Editing a minibinder against the copper chaperone PCu(A)C

The starting design was a 71-residue minibinder of three helices that could not be placed with confidence on its target, the bacterial copper chaperone PCu(A)C. All structures and binding effects here are a prediction model's presumably reasonable guesses, not measurements.

Target sequence: MRQPRQGHGAPRRAGQISAGLTALRTIATTASRWLATLALLSLATIHATAREPLSAIPHVEQAFALPTPPGATTGAAYLTLSIAKGDAALTGASTPMAATVELHSMQVTQERMQMHRIEQLAISSDAPLTMTPGGGPHLMLIGLTQPLTAGDKLPLTLHFLARPDTSLEVSIKDYAEMMSLSE

Starting design: RRRARRARREVARLVERIVREKGVLSDLSRLALEALRRLLRADDRADIDPAVRAYGYVKLFLLYIPLLLTP

The two are predicted to dock like this:
């Protein structure tokens, strides 16, 4: 004798099925949102870790310019650049106080010194770029708009290969300061 | 004072060697070297190490060479 008391279960079963389906959809959408959040967090973490560290940015350890002789329209500047990690290349510079800035080097052939323009200068963690007096690289400031006077500042923007520019204020040093500079 | 005069002579010989080895036997480089020698002789300050003083003048000369070579 089967009297299905469970015949009253049809409305209850329909209600339970609808609630179960709603709960499953809610759980599935919540899990999908957590997965999307984790993916976005992972992507943000990857971008943050991919950022170049400050130690790989070229640093200006020293920079100075020479006072110009009377009537001169060309000036010179000397830089010391380092990088804690990796490699960089200085490709040029600019200033509003000159028509152009060129990288130059001096070369000795037989009994003559000659200057020539160069395209770039390497900087590495093992080999800082040091512009020394008397032979080697230097900046030439060509077509100066005014004399370079000791005690003043020269705004200078450095250009690097595939790296952001560096802007600085370069001191125009007097003779006593230049005579006392360390090697 | 004897130390000062000896040190000035040694720096002058060093500057001469640098000028010759860097190939700066041009009239401009000779005039710059002679001016440097005159400055070294005129600067007889006993309170400063004469080798340090003379090196300072050599450094100034070497810093300005690029401007001396500009046309």
């Amino acid at each position: 004798m089967r009297q299905p008391r469970q015949g009253h279960g049809a409305p209850r079963r329909a209600g339970q099925i609808s609630a179960g389906l709603t709960a499953l959809r809610t759980i599935a959408t919540t899990a999908s949102r957590w997965l999307a959040t984790l993916a976005l967090l992972s992507l943000a973490t990857i971008h943050a870790t991919a950022r170049e560290p400050l130690s790989a940015i070229p640093h200006v350890e020293q920079a100075f310019a020479l006072p110009t002789p009377p009537g001169a329209t060309t000036g010179a500047a000397y830089l010391t650049l380092s990088i804690a990690k990796g490699d960089a290349a200085l490709t040029g510079a600019s200033t509003p106080m000159a028509a152009t800035v060129e990288l130059h080097s001096m070369q000795v052939t037989q009994e003559r010194m000659q200057m020539h323009r160069i395209e770039q200068l390497a900087i590495s963690s093992d080999a800082p770029l040091t512009m020394t007096p008397g032979g080697g690289p230097h900046l030439m400031l060509i077509g100066l708009t005014q004399p370079l006077t000791a005690g003043d500042k020269l705004p200078l923007t450095l250009h690097f290969l595939a790296r952001p520019d560096t802007s600085l204020e370069v001191s125009i040093k007097d003779y006593a300061e230049m005579m006392s500079l360390s090697e | 004072r004897r130390r000062a005069r000896r040190a000035r002579r040694e720096v002058a010989r060093l500057v001469e060697r640098i000028v010759r080895e860097k190939g700066v036997l041009s009239d401009l480089s000779r005039l710059a070297l002679e001016a440097l020698r005159r400055l070294l002789r005129a600067d007889d300050r006993a309170d400063i190490d004469p080798a340090v003083r003379a090196y300072g003048y050599v450094k100034l000369f070497l810093l300005y060479i690029p401007l001396l070579l500009t046309p």

Each trial edited the best design so far, called the parent, and was compared with it. Edited residues belong to the binder, and target residues are identified as such.

Trial 1. Leu28Asp and Ile65Leu were predicted to strengthen binding greatly. The binder now had a defined pose, with Asp28 in helix 2 hydrogen bonding to Thr73 and Thr74 in a target loop, and Leu65 in helix 3 lying against target Met106 and Met113. A carboxylate suits hydroxyls and backbone amides, while leucine suits greasy methionines, so either edit could have helped. Both were carried forward.

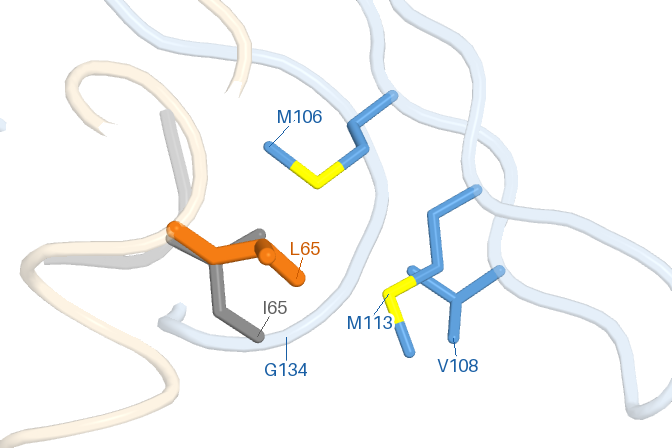
Ile65Leu, with the old side chain in gray, the new one in orange, and target Met106, Val108, Met113 and Gly134 in blue. These views use one predicted model apiece and draw its polar contacts as dashes; the text goes by what most predictions agree on, which may be fewer bonds.

Trial 2. Phe61Val and Pro66Val, both in helix 3, ranked far lower than the parent. Phe61 had made no consistent target contact, whereas Pro66 had nestled against target Met106 and His138. The variant could not be placed reliably and was dropped. Losing proline's compact ring was a plausible cause, though the edits were not separated.

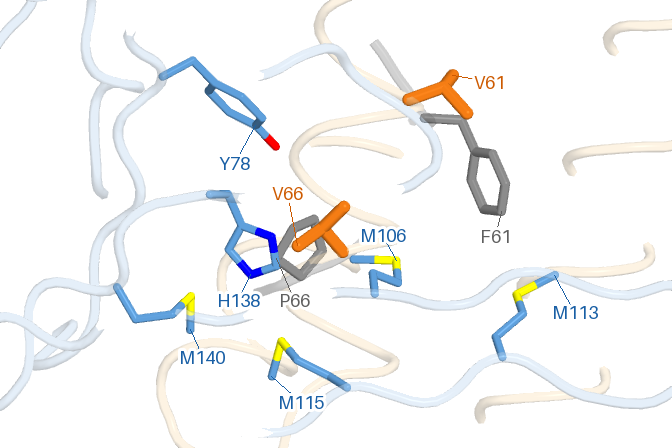
Pro66Val and Phe61Val laid onto the parent's pose, with target Met106, Met113 and His138.

Trial 3. With Ile48Val, Leu60His and Tyr64Glu, the modelled interaction became much weaker. Loop residue Ile48 had lacked a regular partner, but in helix 3 Leu60 had touched target Tyr175, Met178 and Met179, while Tyr64 had met target Leu66 and Met178 and hydrogen bonded to the target's Pro67 backbone. Polar replacements probably suited this oily surface poorly. No dependable pose remained, and the parent was kept.

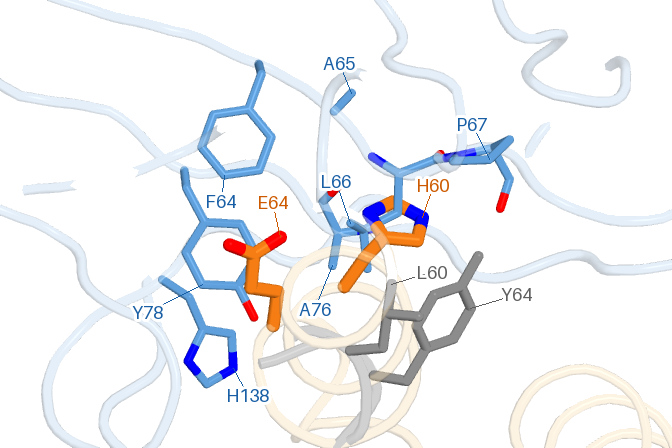
Leu60His and Tyr64Glu superimposed on the parent's pose, with target Phe64, Leu66 and Pro67.

Trial 4. Asp43Leu and Leu62Lys ranked far higher. In helix 2, Leu43 reached target Met179, where aspartate had made no lasting contact. In helix 3, Lys62 kept leucine's packing against target Pro133 and Gly134 and added a hydrogen bond between its backbone and that of the glycine. Elsewhere, binder Arg17 gained contacts while Leu60, Tyr64 and Leu65 lost some, suggesting a small shift in seating. Both edits passed into the new parent.

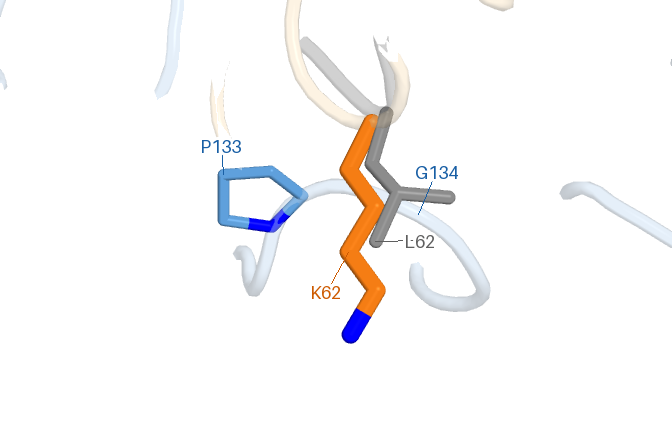
Leu62Lys beside target Pro133 and Gly134.

Trial 5. Asp28His and Leu63Met were predicted to be very harmful. His28 still hydrogen bonded to target Thr73 but lost the bonds to that residue's backbone and to target Thr74. In helix 3, Leu63 had sat among target Phe64, Leu66, Tyr78, Pro133 and Met178, and methionine kept all this packing except against Tyr78. The disrupted loop bonds seemed the likelier cause, and neither edit was retained.

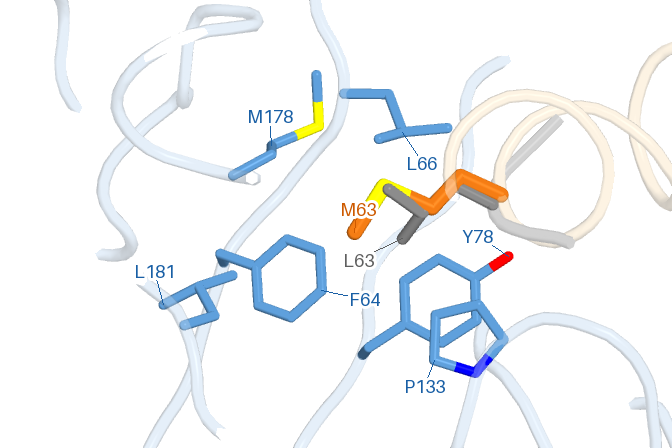
Leu63Met among target Phe64, Leu66, Tyr78, Pro133 and Met178.

Trial 6. Asp28Gln and Lys59Met left predicted binding about the same. Gln28 hydrogen bonded to both target Thr73 and Thr74, suggesting that this loop needed suitable polar groups more than a negative charge. Met59, in helix 3, exchanged lysine's hydrogen bond to the target's Met178 backbone for contact with target Pro133. The parent stayed.

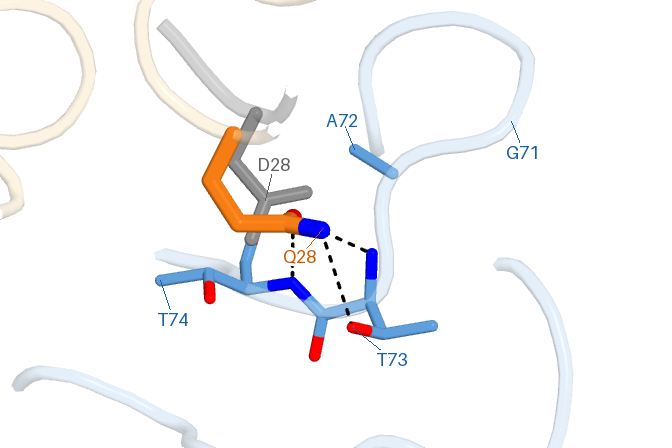
Asp28Gln alongside target Gly71, Ala72, Thr73 and Thr74.

Trial 7. Leu60Ile and Leu63Ala were predicted to weaken binding. Ile60 touched target Tyr175 just as leucine had. Ala63 preserved the hydrogen bond from its backbone to target Tyr78, but no longer packed against target Phe64, Tyr78 or Met178. A lone methyl group probably left this hydrophobic pocket underfilled. The edits were set aside.

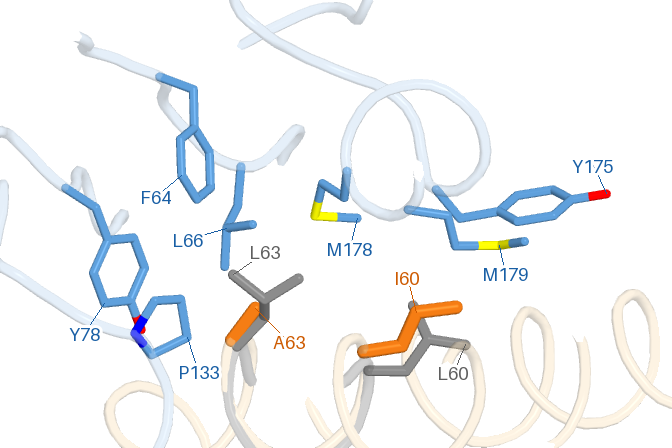
Leu63Ala and Leu60Ile with target Phe64, Tyr78, Tyr175 and Met178.

Trial 8. Lys59Ile and Tyr64His were predicted to be harmless, but no better than the parent. Ile59 rested against target Met179 in place of lysine's hydrogen bond. Tyr64 had only grazed target Leu66 and Pro67, whereas His64 packed against and hydrogen bonded to target Tyr175. Hydrogen bonds lost at binder Arg17 and Lys62 may have offset these gains, and the parent was unchanged.

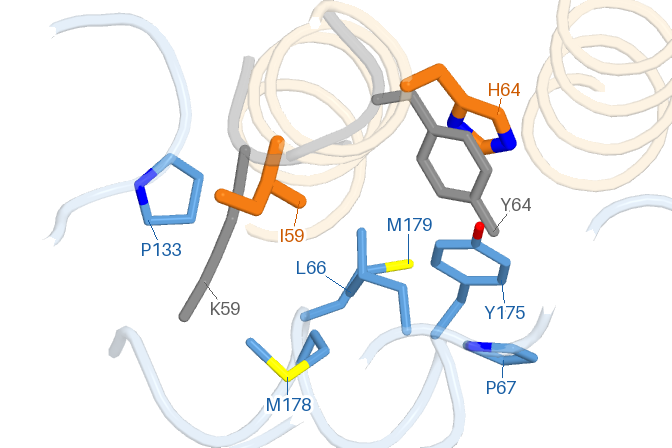
Lys59Ile and Tyr64His with target Leu66, Tyr175, Met178 and Met179.

Trial 9. Lys62Phe, Leu67Gln and Thr70His made the modelled interaction far weaker. Late in helix 3, Leu67 had covered target Thr74, Gly75 and Ala76, but glutamine offered only a hydrogen bond to the threonine's backbone. Phe62 lost the backbone bond to target Gly134, and binder Leu63 lost its bond to target Tyr78. His70, in the binder's tail, reached beyond target Thr74 to Met140 and Ile142, apparently without making up the difference. All were discarded.

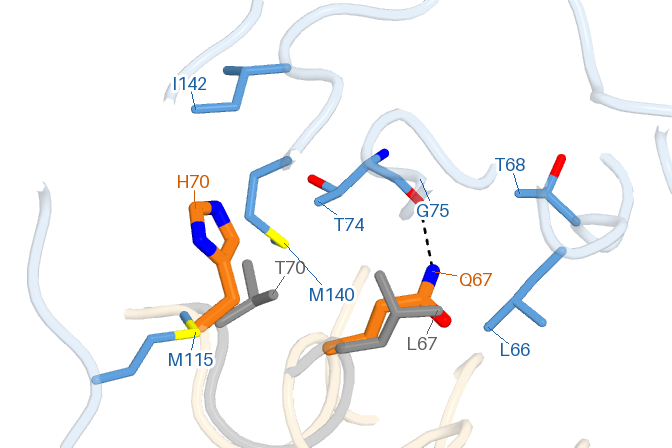
Leu67Gln and Thr70His with target Thr74, Gly75, Met140 and Ile142.

Trial 10. A variant carrying Lys62Phe and Leu63Ala ranked lower. Phe62 spread across target Pro133, Gly134 and Gly135 but again lacked the backbone hydrogen bond, while Ala63 gave up the same packing as in trial 7. The similar outcomes pointed toward the shared alanine, without clearing phenylalanine. The parent was retained.

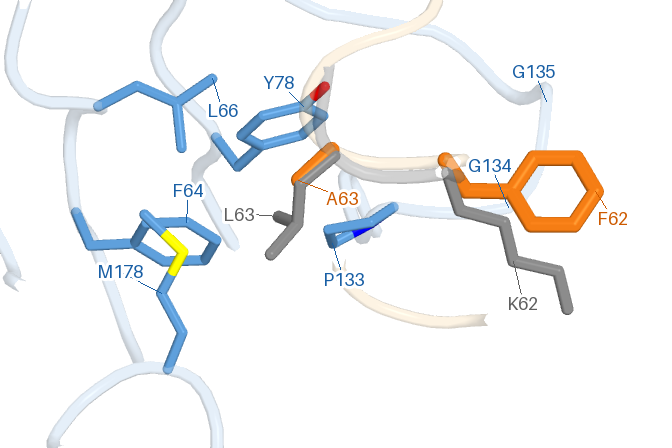
Leu63Ala and Lys62Phe with target Phe64, Tyr78, Pro133 and Gly134.

Trial 11. Asp28Ala, Lys62Arg and Leu67Phe were predicted to weaken binding sharply. Ala28, with no polar side chain, lost the hydrogen bonds to the target threonines and merely brushed target Ala72. Arg62 kept the backbone bond to target Gly134, and Phe67 traded target Thr74 for Leu66 and Pro69. The missing loop bonds probably mattered, though any of the edits could have contributed. None went forward.

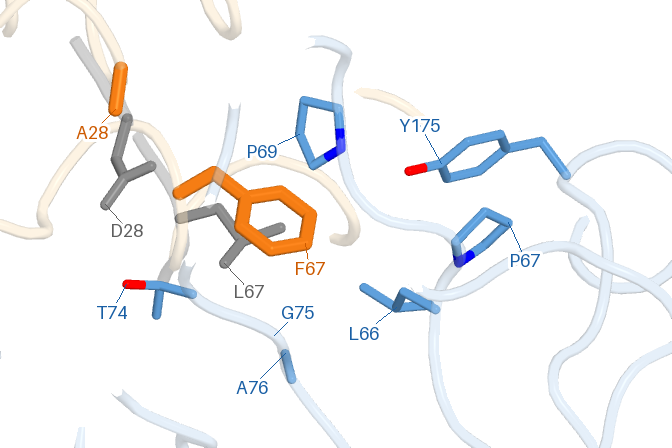
Leu67Phe and Asp28Ala with target Leu66, Pro69, Thr74 and Ala76.

Trial 12. With Arg17Asn, Tyr55Arg and Tyr64Leu, the modelled interaction got stronger. Leu64 settled against target Tyr175, where tyrosine had only skimmed other residues, and binder Phe61 and Leu65 picked up target Met113. Yet Asn17, in helix 1, surrendered arginine's hydrogen bonds to the backbones of target Thr109 and Gln110 and hardly reached target Glu111. Arg55, in helix 3, made only glancing contact with target Glu183. Better packing may have helped, but the contacts did not fully explain the gain. This variant became the parent.

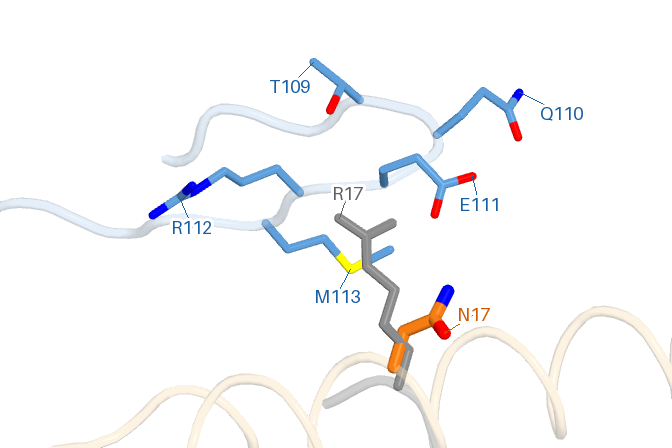
Arg17Asn near target Thr109, Gln110, Glu111 and Met113.

Trial 13. Lys59Leu and Pro66Ile ranked far below the parent. Lys59 had by now been only lightly engaged, and other hydrophobic replacements there had been tolerated in trials 6 and 8. Suspicion therefore fell on removing Pro66 from its seat against target Met106 and His138. The variant had no reliable pose and was dropped.

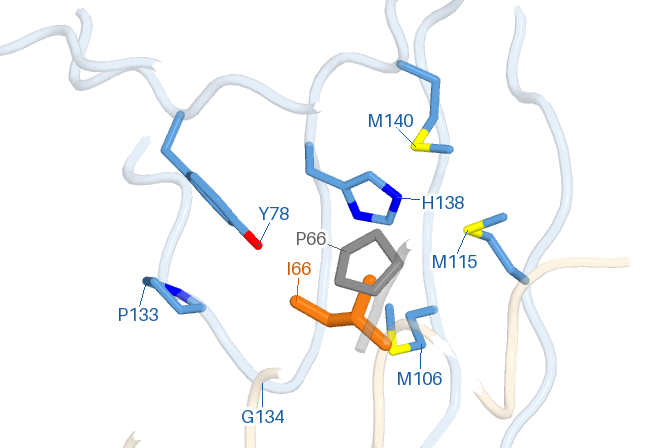
Pro66Ile laid onto the parent's pose, with target Tyr78, Met106 and His138.

Trial 14. Asp28Ser, Arg55His and Pro66Thr were predicted to be severely harmful. The pose again became uncertain, leaving no new contacts to interpret. Arg55 had been peripheral, but serine may have been too short to reproduce aspartate's loop bonds. Threonine, like valine and isoleucine, branches close to the backbone and may have fitted proline's site poorly. The parent stood.

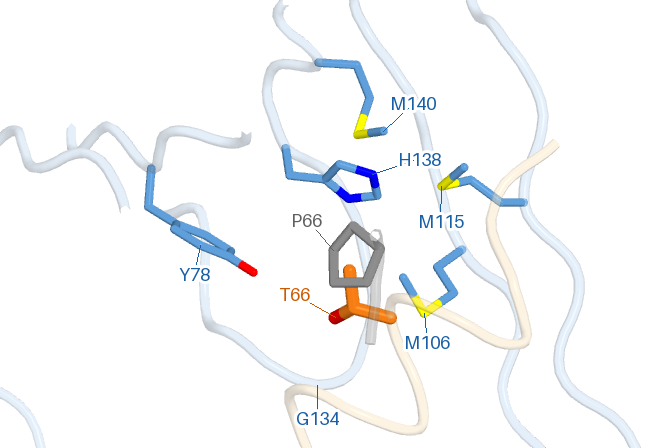
Pro66Thr superimposed on the parent's pose, with target Met106, Met115 and His138.

Trial 15. Leu31Ala and Leu67Phe weakened the modelled interaction. In helix 2, the shorter Ala31 kept target Ala72 but lost target Gly71. Phe67 retained leucine's partners and added target Leu66, yet binder Asp28, Lys62 and Leu63 each lost an interaction. The larger ring or the reduced support at position 31 may have shifted the binder. Neither edit was kept.

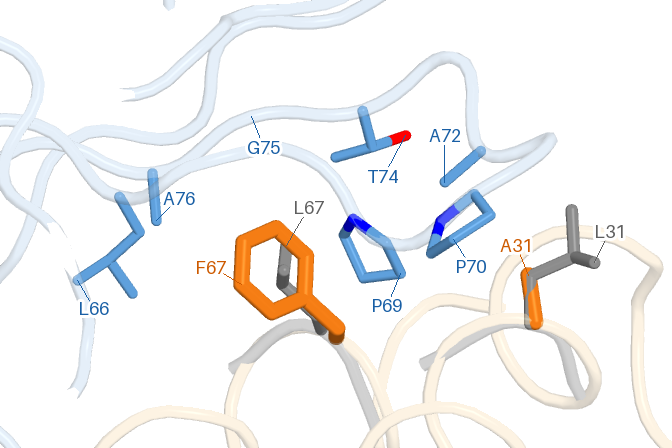
Leu67Phe and Leu31Ala with target Leu66, Pro69, Ala72 and Thr74.

The best design overall came from trial 12 and carried Arg17Asn, Leu28Asp, Asp43Leu, Tyr55Arg, Leu62Lys, Tyr64Leu and Ile65Leu. It ranked far higher than the start, with a confidently predicted interface.

Final design: RRRARRARREVARLVENIVREKGVLSDDSRLALEALRRLLRALDRADIDPAVRARGYVKLFKLLLPLLLTP

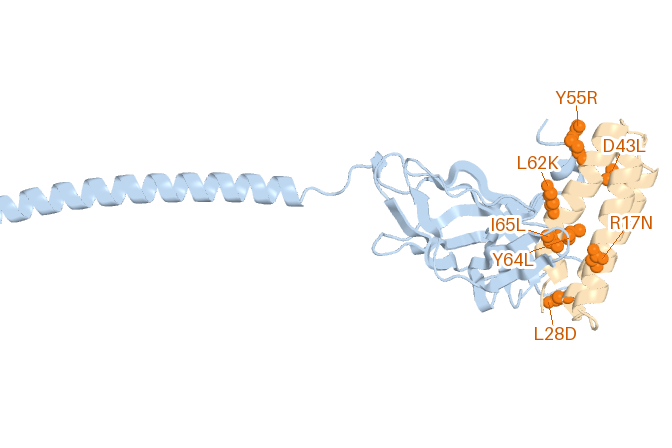
The final complex, with the target in pale blue, the binder in pale orange, and side chains that differ from the start as orange spheres.

Against this target, the predictions favored a largely hydrophobic face on helix 3. Leu63 filled the pocket around target Phe64, Leu66 and Met178, while Leu60 and Leu64 met target Tyr175. Leu65 and Leu69 covered target Met106 and Met113, Pro66 fitted against target Met106 and His138, and Leu67 lay over target Thr74 to Ala76.

The favored polar contacts came from aspartate, or perhaps glutamine, at binder position 28, bonding to target Thr73 and Thr74, and from the backbones of Lys62 and Leu63, bonding to target Gly134 and Tyr78. Binder Arg13 and Glu21, never edited, formed salt bridges with target Glu111 and Arg112. Positions 59 and 64 allowed some variety.

The predictions disfavored variants that replaced Pro66, shrank Leu63, put alanine, serine or histidine at position 28, placed phenylalanine at 62 or 67 or glutamine at 67, or combined histidine at 60 with glutamate at 64. Because every trial combined edits, these preferences remained inferences, best supported where a pattern recurred.